A nanobody against the heat shock protein HspQ

The target is bacterial HspQ: MTDPTMRTAKFGLGAVVRHRIYPFRGIVFDVDPIFDNTEEWWLAIPEEVRPRKDQPFYHLLAENAESEYVAYVSEQNLVPDTSGEALRHAGIAEVFERDAAGTYRIRDRHPN

The starting binder is a nanobody (VHH): EVQLVESGGGLVQAGGSLRLSCVASGINIGNQLMAWYRQPPGNERDWVATIVGRRTFYADSVKGRFTVSRDNAKNTLYLQMNSLEPEDTATYYCWDLENNIWGQGTLVTVSS

Here is the predicted structure of the unmutated complex.
Amino acid sequence: MTDPTMRTAKFGLGAVVRHRIYPFRGIVFDVDPIFDNTEEWWLAIPEEVRPRKDQPFYHLLAENAESEYVAYVSEQNLVPDTSGEALRHAGIAEVFERDAAGTYRIRDRHPN
Amino acid sequence: EVQLVESGGGLVQAGGSLRLSCVASGINIGNQLMAWYRQPPGNERDWVATIVGRRTFYADSVKGRFTVSRDNAKNTLYLQMNSLEPEDTATYYCWDLENNIWGQGTLVTVSS
């Protein structure tokens, strides 16, 4: 069985990232090694900016100036967010814990 | 009009089970962050469970007993509640993060 970590995804869970083109940022809560949404979703992206499917795609708790949402973004369009600013997203506390150093770790999902 | 409508609450004996439903209209719940909260009589609204993408998260008090899920074809969020305790007595609300809307709530009463 292939070890998914050998696919060398650029970002891990809890990484704070921003879109390199559009003015939003977010925190990674899940990673697909390759594109894993519907063909209809992919074809809805304008052809001239449609990303390659053969790269990691990231599920983000995302925010811009006006709203908080969930985004699905290709690796080619993400860069680290170096701002140091805390995320405002209302879902952060439900999905992540923040340690004393300010590092985000995803909550334990295992049943008790 | 955008609405969330909870149902399935009622009176149940301790140790029993209930399944709550939250039907969304005017929006698609998709892979967005949805949550269950509850408000015990005379108390503040408390977080219960969250679903975002394919991941689920639970408050410690319900972990192992409650399961949040959704059916996108029916545009419905569920909360399966097992091994109910009198302390689970509350009005249960569903919440949609992206639109910041709440349902009207459904009352769960657990008798000893």

The site on HspQ combines strand residues, including F29, D30, D32, Y69, V70 and I106, with the helical residues A90, G91, E94 and V95 and the C-terminal loop from R107 to N112. Both chains are numbered sequentially, without an antibody numbering scheme.

In the starting complex, the binder's CDR2 meets target F29, D30, D32, V95, I106 and R107. Binder T50 joins the framework residues Y37 and W47 around target E94. CDR1 touches target V70 and G91, while CDR3 lies against target E68, Y69, H89 and A90.

All structures and outcomes here come from computation, and none from an assay. Each candidate is made from the best design so far, called the parent, and is compared with it.

The first candidate is V52L/F57Q, in CDR2. In the parent, binder V52 rests on target F29, and binder F57 lies against target V95, I106 and R107. Carrying both substitutions, the binder is predicted to interact far more weakly than the parent. No reliable arrangement of the complex emerges, so there are no new contacts to inspect. A polar amide probably suits the nonpolar V95 and I106 poorly, but the longer leucine could also be responsible. The starting design remains the parent.

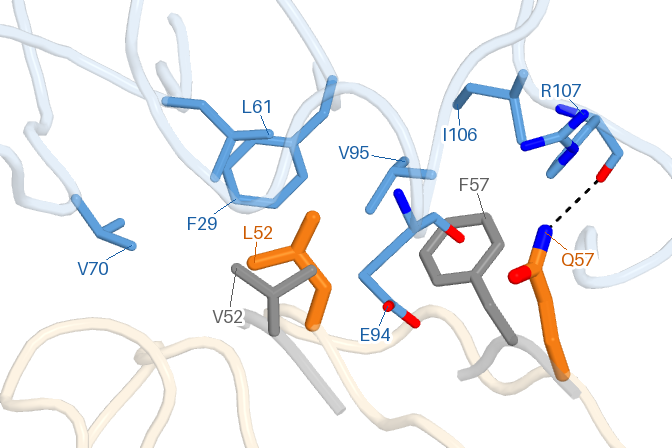
V52L/F57Q near target F29, V95, I106 and R107, with old side chains in gray, new ones in orange and target residues in blue. The close-ups each come from a single predicted structure, whose polar contacts are dashed; the discussion ignores those that don't recur across predictions.

F57H changes only the ring that meets target V95, I106 and R107. Predicted binding with F57H worsens sharply, and the binder cannot be placed with confidence. Histidine keeps a flat aromatic ring but is smaller and more polar than phenylalanine, which suggests that this patch needs nonpolar surface as well as a suitable shape. F57 is retained.

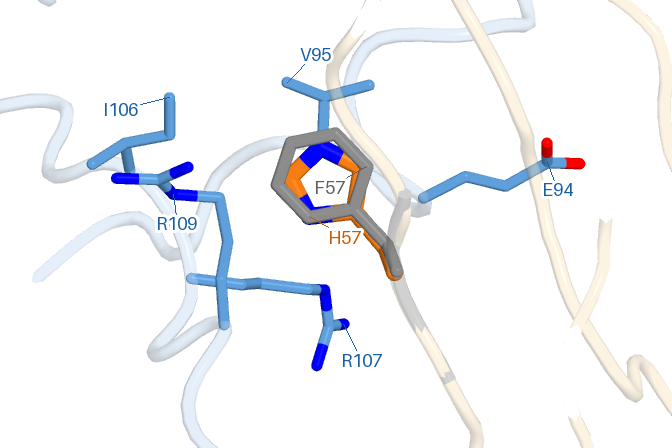
F57H laid onto the parent's pose, beside target V95, I106 and R107.

G53A/W95Y alters two loops. Binder G53, in CDR2, only grazes target F29, while binder W95, in CDR3, rests on target A90. Swapped into the parent, the pair boosts predicted binding, and this candidate becomes the parent. The new methyl group of A53 lies against target F29, whereas Y95 makes no lasting contact. Binder V52 also gains target V70, and binder L97 loses target E68. Better coverage of the F29 ring is a plausible reason, although neither substitution is tested alone and the gain belongs to the pair.

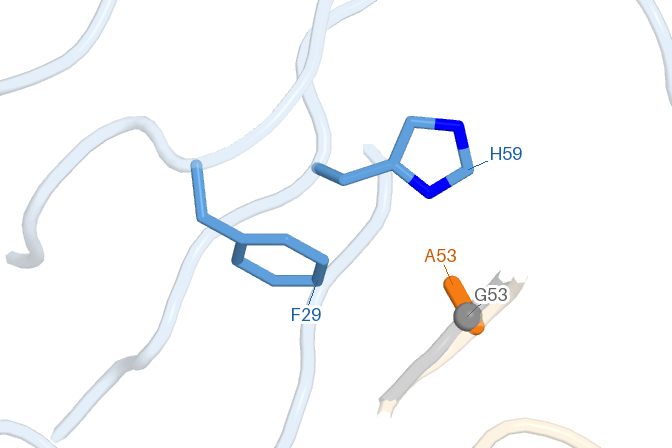
The G53A substitution, with target F29 and H59.

L97A shortens a CDR3 side chain that sits against target H89 and A90. What follows for modelled binding is impairment. Alanine no longer reaches H89 and only brushes A90, so the bulk of leucine probably supplies useful nonpolar contact at the start of the target helix. The parent keeps L97.

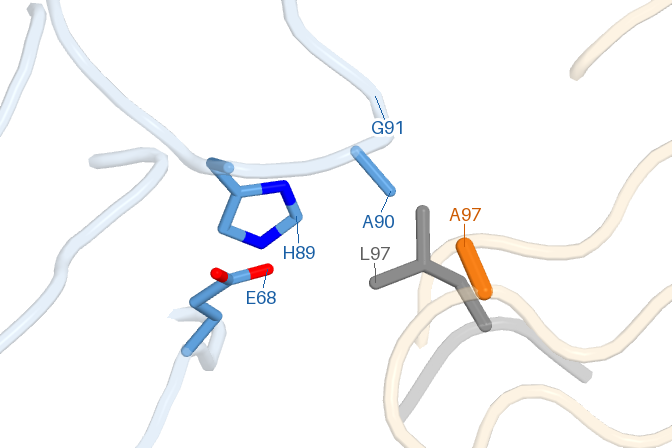
L97A, with target E68, H89, A90 and G91.

T50Q replaces a CDR2 threonine that both lies against target E94 and forms a hydrogen bond with it. When placed in the parent, it shifts predicted binding very unfavorably, leaving no dependable model of the complex. Glutamine can also donate hydrogen bonds, but its donor sits farther from the backbone. The likely requirement is a short side chain that meets the carboxylate without crowding it, and T50 stays.

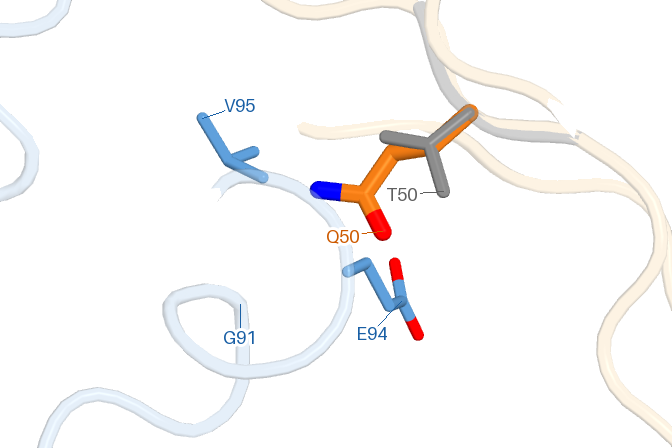
T50Q laid onto the parent's pose, near target G91, E94 and V95.

Consider F57P, at a position that touches target V95 and I106 in the current parent. It is expected to worsen binding greatly, and the binder's placement becomes uncertain. Proline is nonpolar, but it lacks the reach of the phenyl ring, removes a backbone NH and restricts the chain's geometry. Either lost contact or a distorted CDR2 could explain the result. The substitution is dropped.

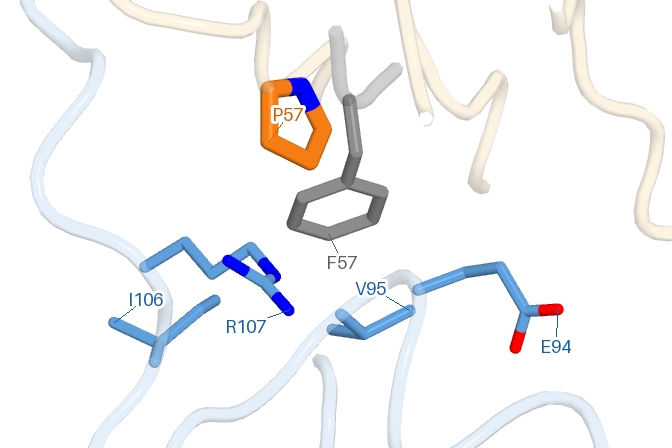
F57P, with target V95, I106 and R107.

R55W exchanges a CDR2 arginine that forms a salt bridge with target D30, donates a hydrogen bond to the backbone of target F29, and lies against both residues and target I106. With tryptophan there, the computed interaction is far stronger than the parent's, and R55W is carried forward. W55 forms a hydrogen bond with target D30 and presses against it and against R109, H110 and P111 of the target's C-terminal loop.

Elsewhere, binder Y37 gains close contact with target E94, binder W47 with target R107, and binder I51 with target N112, while binder V52 loses target V70. The indole appears to do two jobs, retaining a donor for the aspartate while offering a broad face to the loop. Together these seem to outweigh the lost salt bridge.

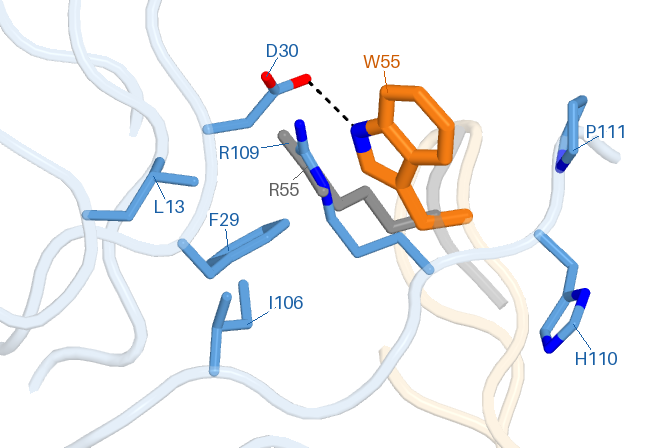
R55W among target F29, D30, I106, R109, H110 and P111.

W55D puts a short, acidic side chain in place of that tryptophan, between target D30 and the stretch from R109 to P111. Modelled binding with W55D worsens severely, and no trustworthy pose is found. Aspartate lacks the reach and the hydrogen bond donor that arginine and tryptophan share, and it probably repels target D30. The nearby positive charge of target R109 does not appear to compensate. W55 is kept.

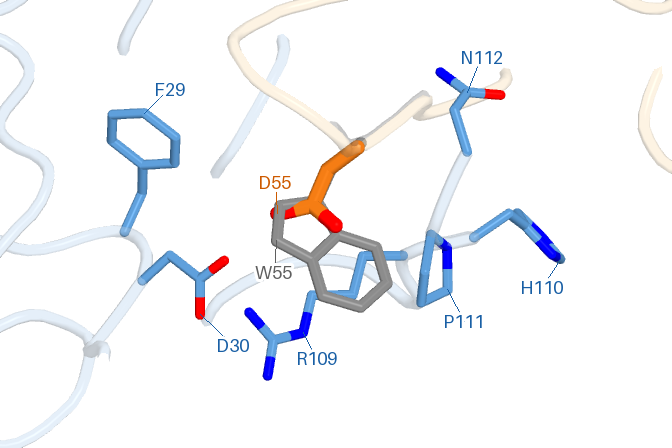
W55D, with target D30, R109, H110 and P111.

R54G/F57L changes two CDR2 residues. Binder R54 forms salt bridges with target D30 and D32, and its backbone is hydrogen bonded to that of target N112. Binder F57 now touches target V95 and the run from I106 to R109. Introduced into the parent, the pair greatly impairs predicted binding and is discarded. The complex is too uncertain to show new contacts. Loss of the charge pairs, a more flexible loop and a smaller side chain at position 57 are all possible causes, which this candidate cannot separate.

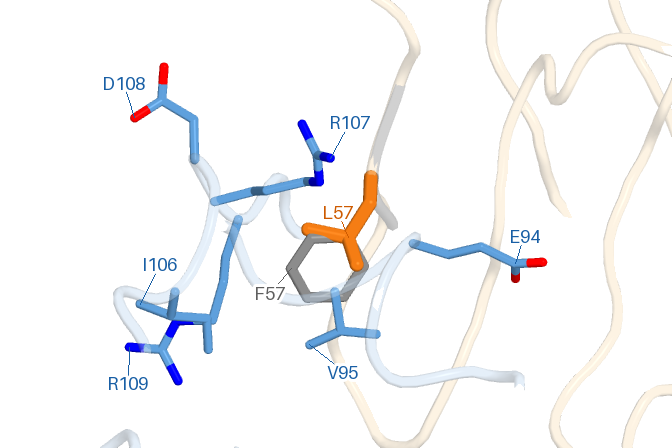
The F57L substitution laid onto the parent's pose, beside target V95 and I106 to R109.

The binder is next changed by A35D, at a CDR1 alanine in only glancing contact with target E94. The predicted consequence is a large loss of binding. D35 finds no stable partner on the target, and binder Y37 and T50 both lose their close packing against E94. Repulsion between the two carboxylates probably unsettles the cluster around that glutamate. The parent is unchanged.

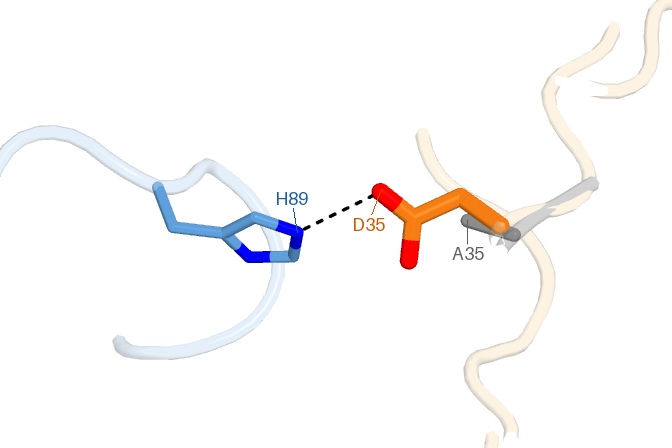
A35D, with the parent laid onto the candidate's pose and target H89 drawn.

T50E/I51P replaces adjacent CDR2 residues, the threonine that is hydrogen bonded to target E94 and the isoleucine that touches target N112. Placed in the parent, the pair shifts computed binding strongly for the worse, with no well-defined complex. Glutamate would set a longer, negatively charged side chain against E94, and proline could distort the backbone leading into the loop. Either might be enough, and neither is kept.

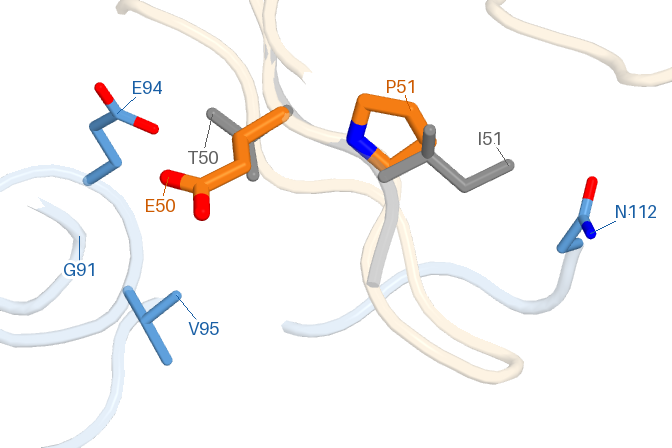
T50E/I51P laid onto the parent's pose, near target E94, V95 and N112.

Consider L33I/F57W. Binder L33, in CDR1, lightly brushes target L61, V70, G91 and E94, while binder F57 covers target V95 and I106 to R109. The pair is predicted to worsen binding and is not carried forward. I33 settles against target V70. W57 keeps most of the phenylalanine's contacts and adds a hydrogen bond to the backbone of target R107, but no longer rests on target D108.

Binder E98 also gains a hydrogen bond to the backbone of target V70, whereas binder A53 loses target F29 and binder K63 loses a salt bridge with target D108. These losses may outweigh the new bonds, although they cannot be assigned to either substitution.

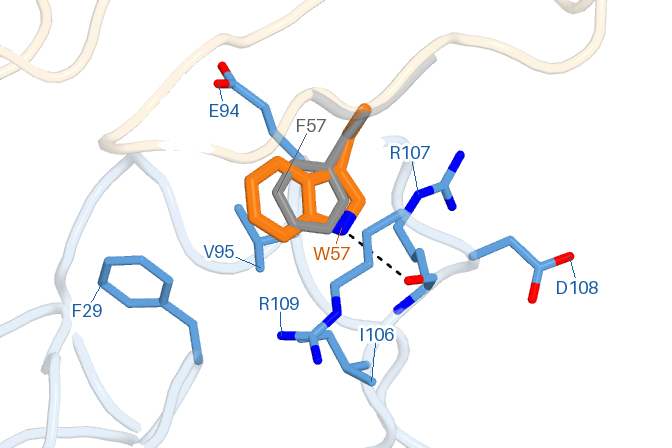
The F57W substitution, with target F29, V95 and I106 to R109.

R54V places a small, branched side chain where arginine pairs with target D30 and D32. Carrying it, the binder forms a far weaker predicted interaction than the parent. The backbone hydrogen bond to target N112 survives, but the salt bridges disappear. Binder W55 gains target F29, while packing is lost between binder Y37 and target E94 and between binder W47 and target R107. A nonpolar group seems unable to stand in for a positive charge beside these aspartates, and R54 stays.

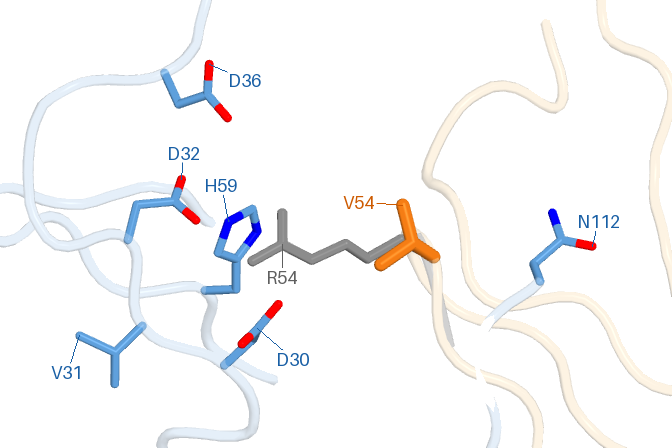
R54V, with target D30, D32 and N112.

R54G, now on its own, removes the same salt-bridging side chain entirely. Predicted binding again worsens greatly, and the parent stands. Glycine keeps the backbone bond to target N112 but offers nothing to target D30 or D32, and binder F57 loses target D108. Since valine and glycine differ so much in shape and flexibility, their shared loss of the salt bridges is the simplest explanation. R54G could also account for the earlier R54G/F57L result, which leaves the effect of F57L unknown.

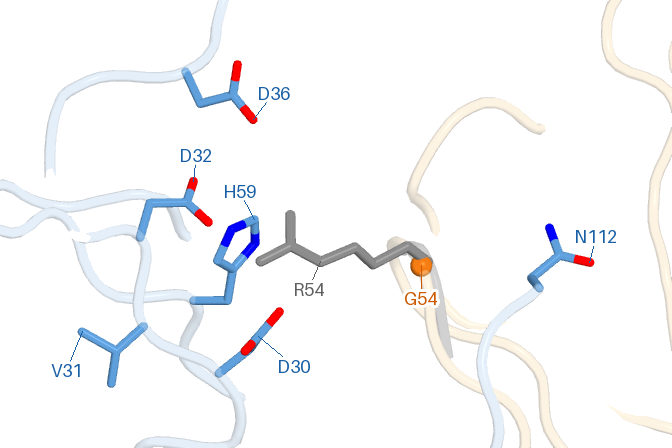
R54G, with target D30, D32 and N112.

E98F replaces a CDR3 glutamate that lies against target Y69. Swapped into the parent, it severely impairs modelled binding and is dropped. Yet F98 touches target E68, Y69, V70 and H89, and the backbone of binder A53 gains a hydrogen bond to target N112. Binder L97 trades target H89 for G91. These contacts do not explain so large a loss, and they show that a wider footprint need not mean better predicted binding.

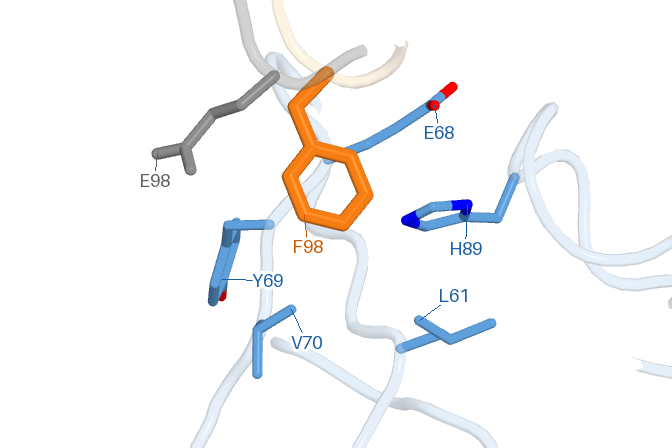
E98F among target E68, Y69, V70 and H89.

A35S adds a hydroxyl group to the alanine that just reaches target E94. What follows is an enhancement of predicted binding, and this candidate becomes the parent. S35 forms a hydrogen bond with E94, joining binder Y37 and T50, and binder V52 regains target V70. Serine probably fits because it supplies a neutral donor with little added bulk, where aspartate brought a like charge toward the glutamate.

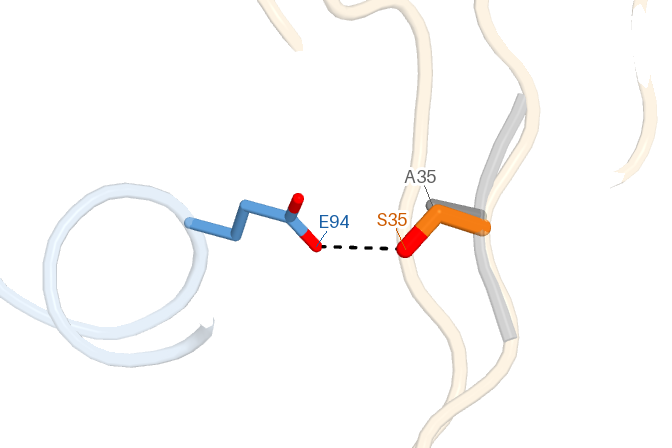
A35S beside target E94.

L97I moves the branch point of the side chain that rests on target H89 and A90. When placed in the parent, it leaves predicted binding about where it was. Isoleucine keeps both contacts, while binder L33 gains target G91 and binder V52 loses target V70. Taken with L97A, this suggests that nonpolar bulk matters more here than exact shape. The parent retains leucine.

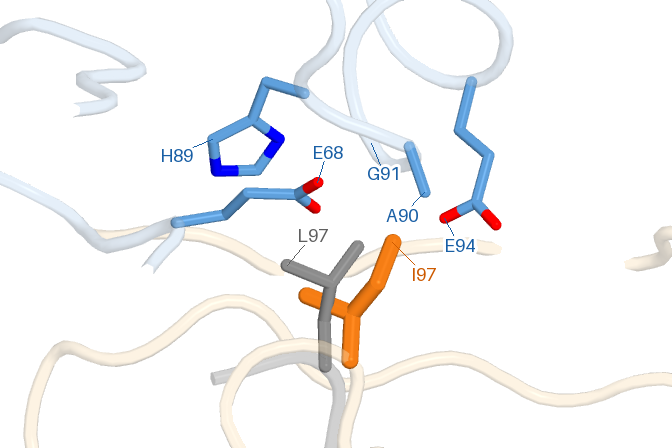
L97I, with target H89, A90 and G91.

The best design overall carries A35S/G53A/R55W/W95Y. Its interface is modelled with confidence, and it is predicted to bind far better than the starting nanobody.

Its sequence is: EVQLVESGGGLVQAGGSLRLSCVASGINIGNQLMSWYRQPPGNERDWVATIVARWTFYADSVKGRFTVSRDNAKNTLYLQMNSLEPEDTATYYCYDLENNIWGQGTLVTVSS

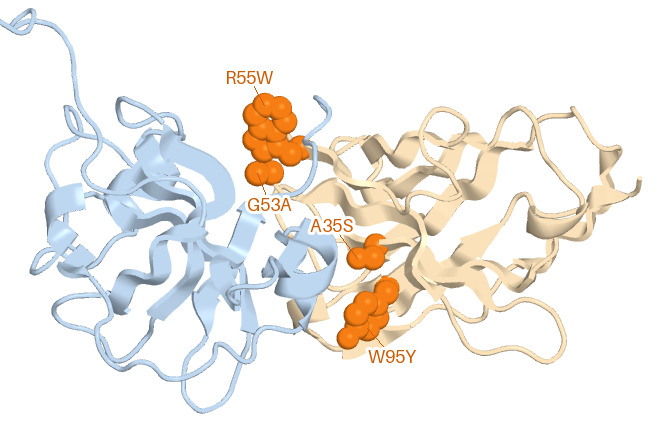
The whole final complex, with HspQ in pale blue, the binder in pale orange and the side chains of A35S/G53A/R55W/W95Y as orange spheres.

The predictions favor a binder whose CDR2 carries most of the interface. Position 54 is best served by arginine, whose positive charge reaches target D30 and D32. Position 55 favors tryptophan, which donates a hydrogen bond to target D30 and supports the target's C-terminal loop. Position 57 favors a large nonpolar ring against target V95 and I106, and no candidate that replaces its phenylalanine does as well. Around target E94, the preference is for neutral hydroxyl donors, with the short S35 and T50 alongside Y37. Binder position 97 accepts leucine or isoleucine against target H89 and A90, and binder A53, against target F29, is favored in combination with Y95.

The same predictions argue against acidic side chains facing target E94 or D30, a longer side chain at binder position 50, loss of the charge at 54, polar residues or proline at 57, truncation at 97 and phenylalanine at 98. What they favor is a positive charge or a well-placed donor for target D30, D32 and E94, with closely fitted nonpolar surface alongside.